A binder for this site on a bacterial group 1 truncated hemoglobin has to cover greasy side chains while accommodating the carboxylates around them. None of these binders has been made or tested, and all structures and outcomes are computational predictions.

Target sequence: MTSLYERIGGEAAVDKAVDIFYDKVIADERISAFFENIDMFALARKQKLFLTMVFGGPSDYSGDDMRTAHAGMGINDDQFNAVVENLAGTLSELGVSADDIGEVAKIADSVRDEVLNR

The starting design, a 71-residue minibinder: SLKEYVEKLKMQHNEKQSEGLTLLKAEYEAMKKAGASEEELKEQKQKIKDFKKYMRQQQKKIYELDKLANQ

Backbone model:
Amino acid sequence: MTSLYERIGGEAAVDKAVDIFYDKVIADERISAFFENIDMFALARKQKLFLTMVFGGPSDYSGDDMRTAHAGMGINDDQFNAVVENLAGTLSELGVSADDIGEVAKIADSVRDEVLNR
Amino acid sequence: SLKEYVEKLKMQHNEKQSEGLTLLKAEYEAMKKAGASEEELKEQKQKIKDFKKYMRQQQKKIYELDKLANQ
Repeated sequence: MTSLYERIGGEAAVDKAVDIFYDKVIADERISAFFENIDMFALARKQKLFLTMVFGGPSDYSGDDMRTAHAGMGINDDQFNAVVENLAGTLSELGVSADDIGEVAKIADSVRDEVLNR
Repeated sequence: SLKEYVEKLKMQHNEKQSEGLTLLKAEYEAMKKAGASEEELKEQKQKIKDFKKYMRQQQKKIYELDKLANQ
């Protein structure tokens, strides 16, 4: 069974998804501040690793990595939900099926407590 | 080296974005405090959006160079 990563075109597809996702989150006033005034290139790298993981691609990215990366940010549940909404919108724009979007959302949700530092 | 050049570009980009956003957002807050109209505040929000879009386009150029530097 091929992964979503393989079905959408691998690394090039992840790069495209990162572009779309970033454009959505910087336009979303609920969460845009978290994507500003930081190392924008480190952010892009982390987003690529995260999207590779949730697509089922070659990634060692873990919940511990998510906790470390988000330490001290103060993200709440509503803000996390907004991020997942934008991720789902990104995948929808790329033509990803509702079933696959649902699986990606489950994977993203599995690291919620790590991101919220709880 | 190309890697060193790209790292300098990344640092300059991050600094320009931080300084520009800080200035534009401070101007927005000052306008709000001074009682600027909703129309004037919308115009300032549009300036912030345009700045983010411009900086995003510059970031993409640097990102492509970064990929080449790591081949």

The target presents Y22, I26, M40 and F41 among acidic D19, D23, E29, E36 and D39. Below, mutations are in the binder and their contact partners are in the target. Each variant is compared with the template, meaning the best design so far.

The first variant changes R to E at position 56 and Q to Y at position 59. R56 forms salt bridges with D19 and D23 and lies against Y22, while Q59 touches F41 and hydrogen-bonds to the M40 backbone. The pair is predicted to be harmful. No reliable bound arrangement emerges, possibly because glutamate faces two acids.

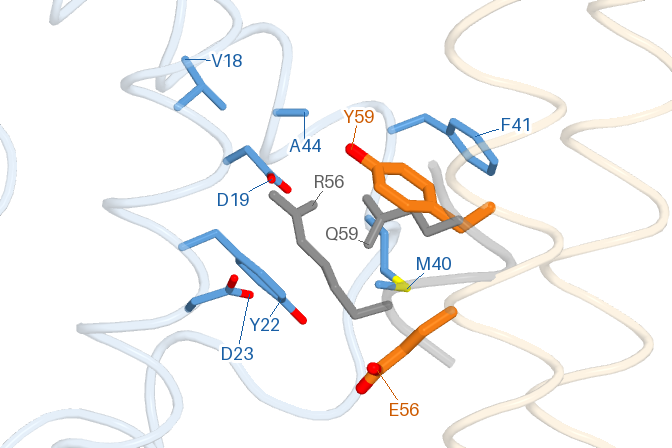
R to E at 56 and Q to Y at 59 near target D19, D23 and F41, with old side chains gray, new ones orange and target residues blue. Each close-up shows one of several predicted models, with close polar atoms joined by dashes; only those that persist from model to model count as bonds in the text.

Next come N to L at position 14 and K to I at position 67. N14 hydrogen-bonds to D39 and the M40 backbone, whereas K67 only grazes D15. The prediction is harmful, and the binder's placement is uncertain. Leucine's side chain cannot make those hydrogen bonds, which may contribute.

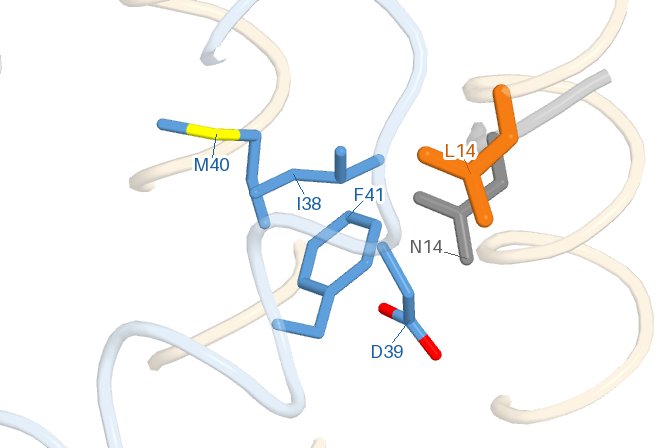
N to L at 14, beside target D39 and M40.

Q to I at position 17 and I to W at position 62 alter residues resting on M40 and F41, respectively. Together they are predicted to be harmful. Tryptophan might crowd F41, but there is no dependable model of the complex to check.

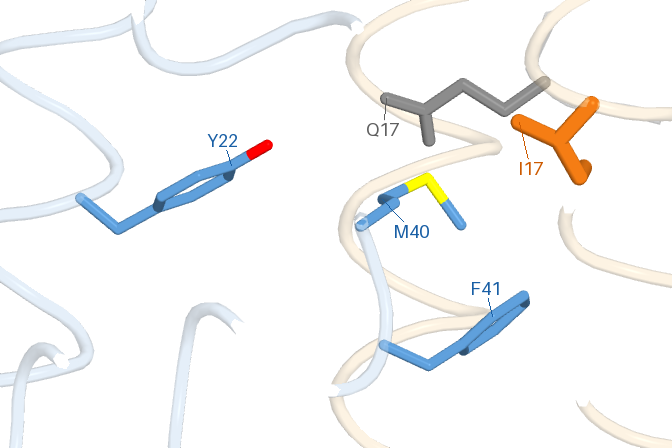
Q to I at 17, near target Y22, M40 and F41.

Y to M at position 63 replaces a ring that only brushes F41, A44 and K48. This is predicted to be very helpful, and it becomes the template. M63 settles against F41, and binder K60 gains contact with D19. A flexible hydrophobic chain probably fits here better than a rigid ring.

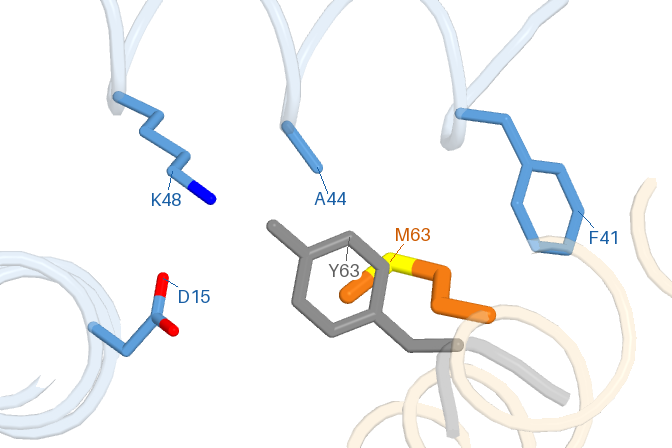
Y to M at 63, near target F41, A44 and K48.

R to A at position 56 comes with M to S at position 63. In the template, R56 pairs with D19 and leans on Y22, and M63 covers F41. The variant is predicted to be very harmful. It has no convincing docked position, plausibly because both replacements are too short to reach those partners.

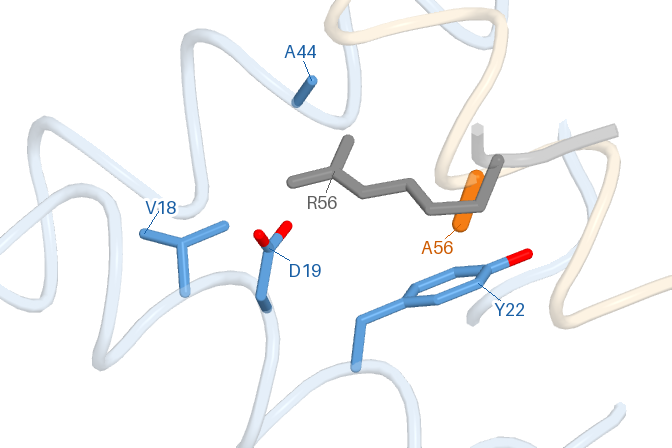
R to A at 56, overlaid on the template's pose near target D19 and Y22.

Another variant combines N to M at position 14 with M to Q at position 63. Both original residues touch F41, and N14 also bonds to D39 and M40. The modelled effect is very harmful, with no trustworthy pose. Losing hydrogen bonds at one site or hydrophobic character at the other could be responsible.

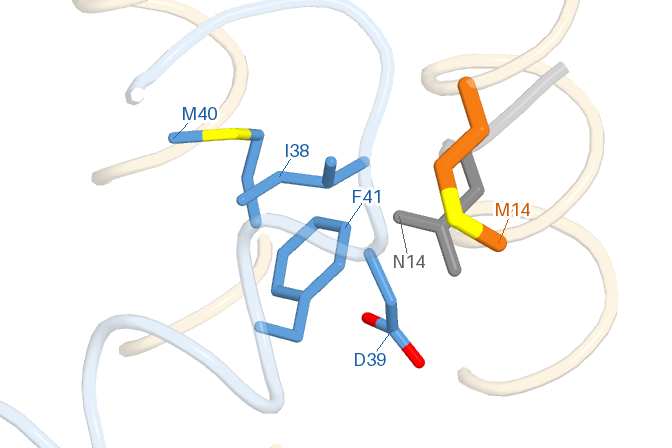
N to M at 14, beside target I38 through F41.

K to I at position 16 changes a residue with no consistent target contact. It is predicted to be very harmful. I16 finds no partner either, and neighboring binder Q17 loses contact with M40, though that hardly explains so large an effect.

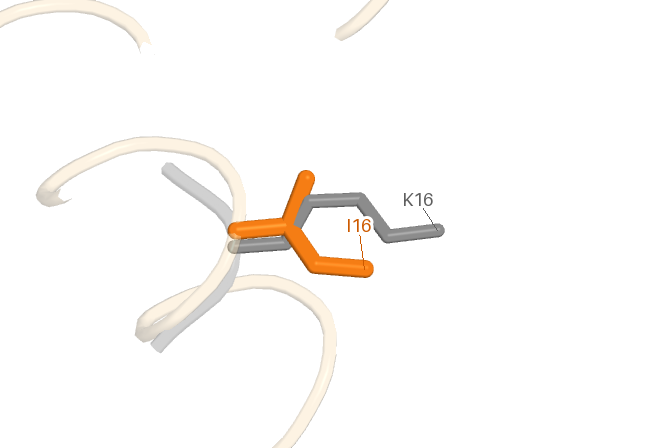
K to I at 16, with no target residue close enough to show.

Q to I at position 59 replaces the amide that bonds to the M40 backbone and lies against M40 and F41. The computed result is very harmful. The binder cannot be placed reliably, suggesting that hydrophobicity is no substitute for that hydrogen bond.

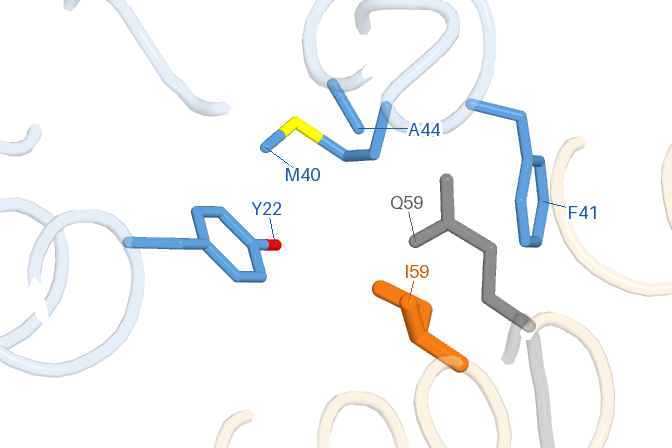
Q to I at 59, near target M40 and F41.

H to M at position 13 and M to L at position 63 change two residues that touch F41. The combination is predicted to be harmful. Both replacements still reach F41, so the contacts leave the reason open.

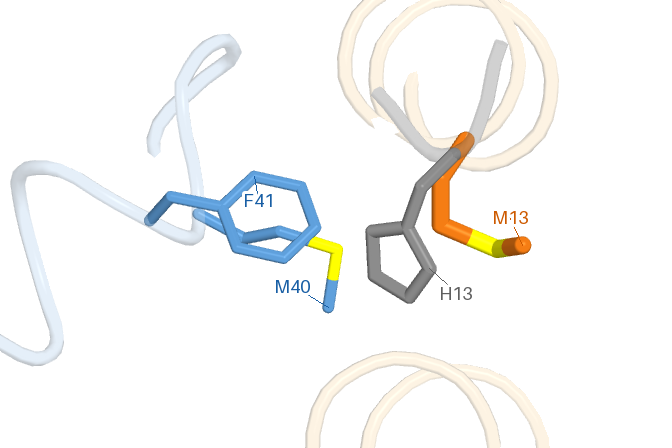
H to M at 13, beside target M40 and F41.

E to K at position 15 reverses a charge that has no regular partner on the target. The prediction comes out harmful. K15 also stays unengaged, and binder M63 picks up A44, neither of which accounts for the decline.

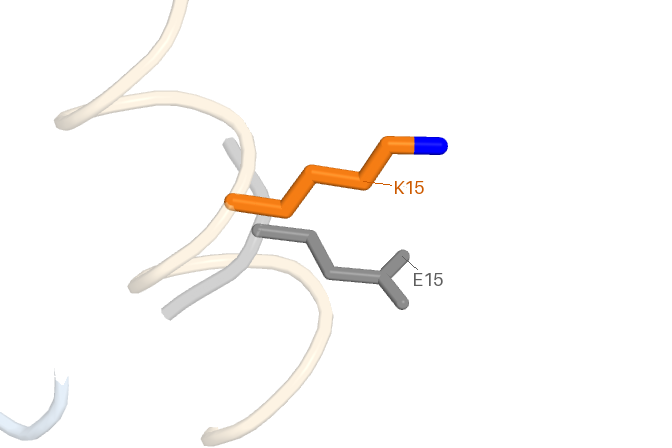
E to K at 15, with no target residue within drawing range.

H to W at position 13 accompanies R to Y at position 56. H13 touches F41, and R56 engages D19 and Y22. These mutations are predicted to be harmful together. W13 spans M40 and F41, and Y56 keeps Y22 while hydrogen-bonding to D19. However, binder N14 loses D39 and binder Q17 loses M40, which, along with the missing arginine charge, may outweigh the gains.

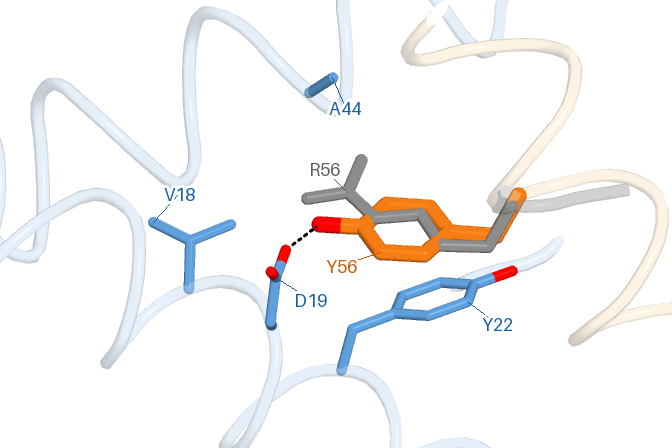
R to Y at 56, near target D19 and Y22.

N to I at position 14 removes the amide bonded to D39 and M40, this time on its own. It is predicted to be harmful. I14 rests against D39 and F41 without either hydrogen bond, and binder K45 loses its salt bridge to E29. Together with the leucine and methionine variants, this suggests that the position needs a polar group.

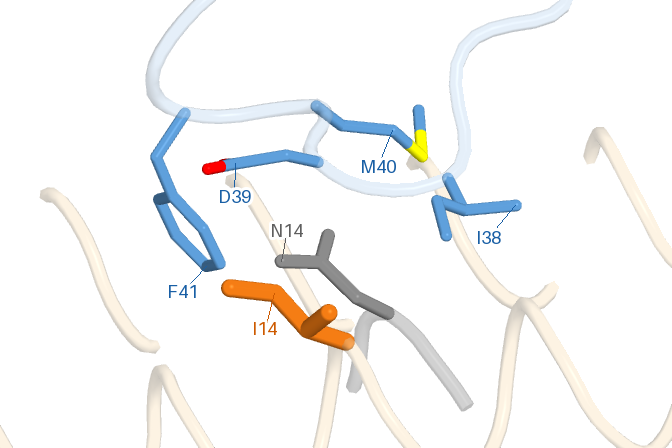
N to I at 14, beside target D39, M40 and F41.

Q to Y at position 59 and I to V at position 62 alter two F41 contacts, including the glutamine bonded to M40. The expected effect is harmful. Both still touch F41, but the binder shifts, with its R56 and K60 gaining salt bridges to D23 as its K45 leaves E29. The lost backbone bond may help set the binder's position.

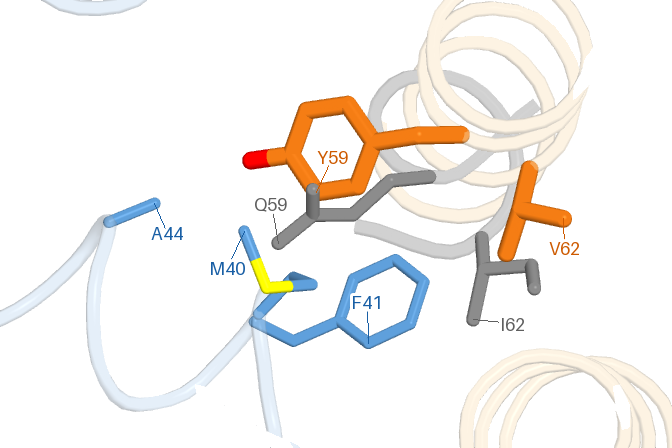
Q to Y at 59 and I to V at 62, near target M40, F41 and A44.

Q to E at position 59 puts an acid in place of the amide beside M40 and F41. This is predicted to be very harmful. E59 touches both residues but lacks the backbone hydrogen bond. Since the shapes are so similar, the likely cause is the missing hydrogen-bond donor or the added charge near an acidic surface.

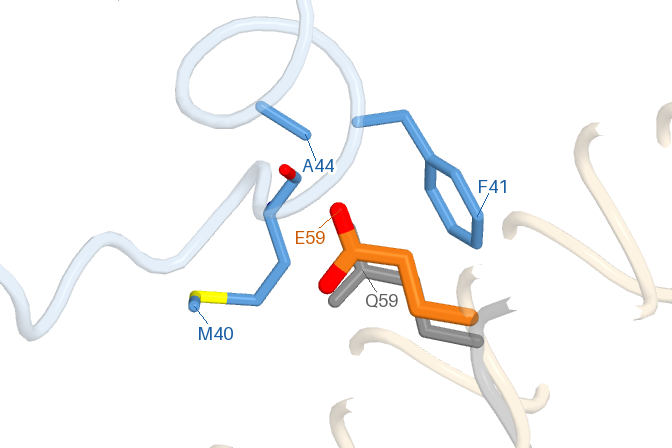
Q to E at 59, beside target M40 and F41.

K to E at position 53 reverses a charge with no persistent target contact. The mutation is predicted to be harmful. E53 makes no lasting contact either, although longer-range repulsion from target D23 is plausible.

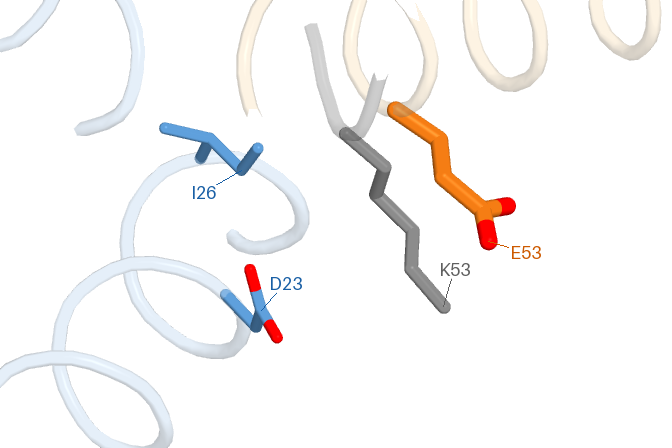
K to E at 53, near target D23 and I26.

K to Y at position 25 replaces a salt-bridge partner of E36. Its computed effect is harmful. Tyrosine only skims E36, while binder K45 and K52 lose contact with E29 and I26, respectively. The charge pair probably helps hold this end of the interface.

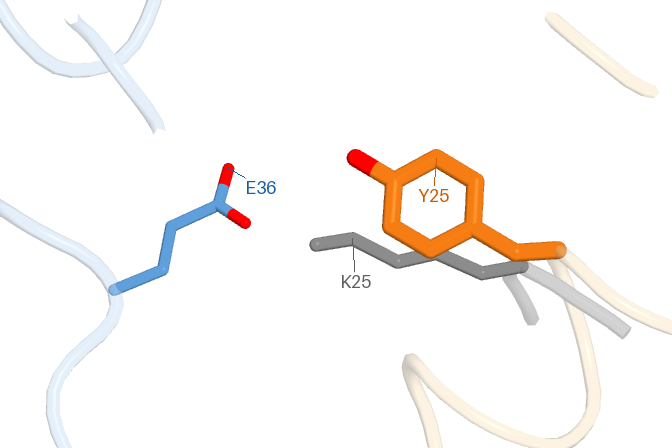
K to Y at 25, beside target E36.

Q to F at position 17 is paired with K to L at position 53. Q17 lies on M40, while K53 has no steady partner. The pair is predicted to be very helpful and joins the template. F17 contacts E36 and M40, L53 meets D23 and A27, and binder H13, S18 and K49 gain M40, I38 and A27, respectively. Broader packing may outweigh the salt bridges to D19 that binder R56 and K60 lose, but neither mutation can be credited alone.

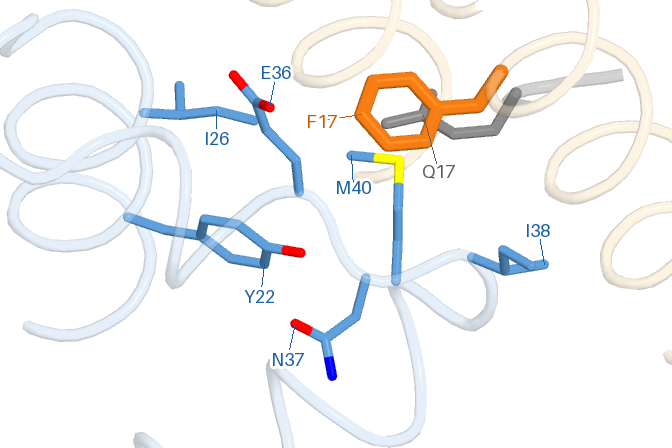
Q to F at 17, near target Y22, I26, E36 and M40.

That variant is the best overall, carrying F17, L53 and M63, and is predicted to be far better than the start.

Final sequence: SLKEYVEKLKMQHNEKFSEGLTLLKAEYEAMKKAGASEEELKEQKQKIKDFKLYMRQQQKKIMELDKLANQ

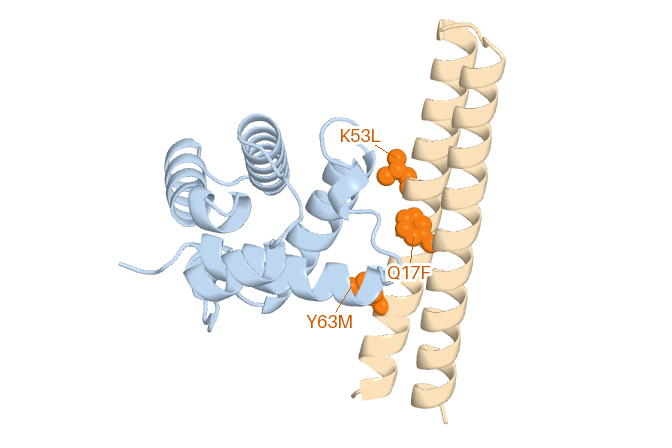
The final complex, with the target pale blue, the binder pale orange and side chains that differ from the start as orange spheres.

The predictions favor a binder that surrounds target M40 and F41 with packing from positions 10, 13, 17, 62 and 63. Flexible methionine suits 63, and phenylalanine at 17 works in combination with leucine at 53. Positions 14 and 59 appear to need their neutral amides, which hydrogen-bond to the target's M40 backbone.

Around that center, the models favor basic side chains facing the target's acids: binder K25 and K52 with E36, K45 with E29, R56 and K60 with D23, and K67 with D15. They argue against acids at 53 or 59, hydrophobic replacements for the two amides, and assuming that positions without direct contacts, such as 15 and 16, are free to change.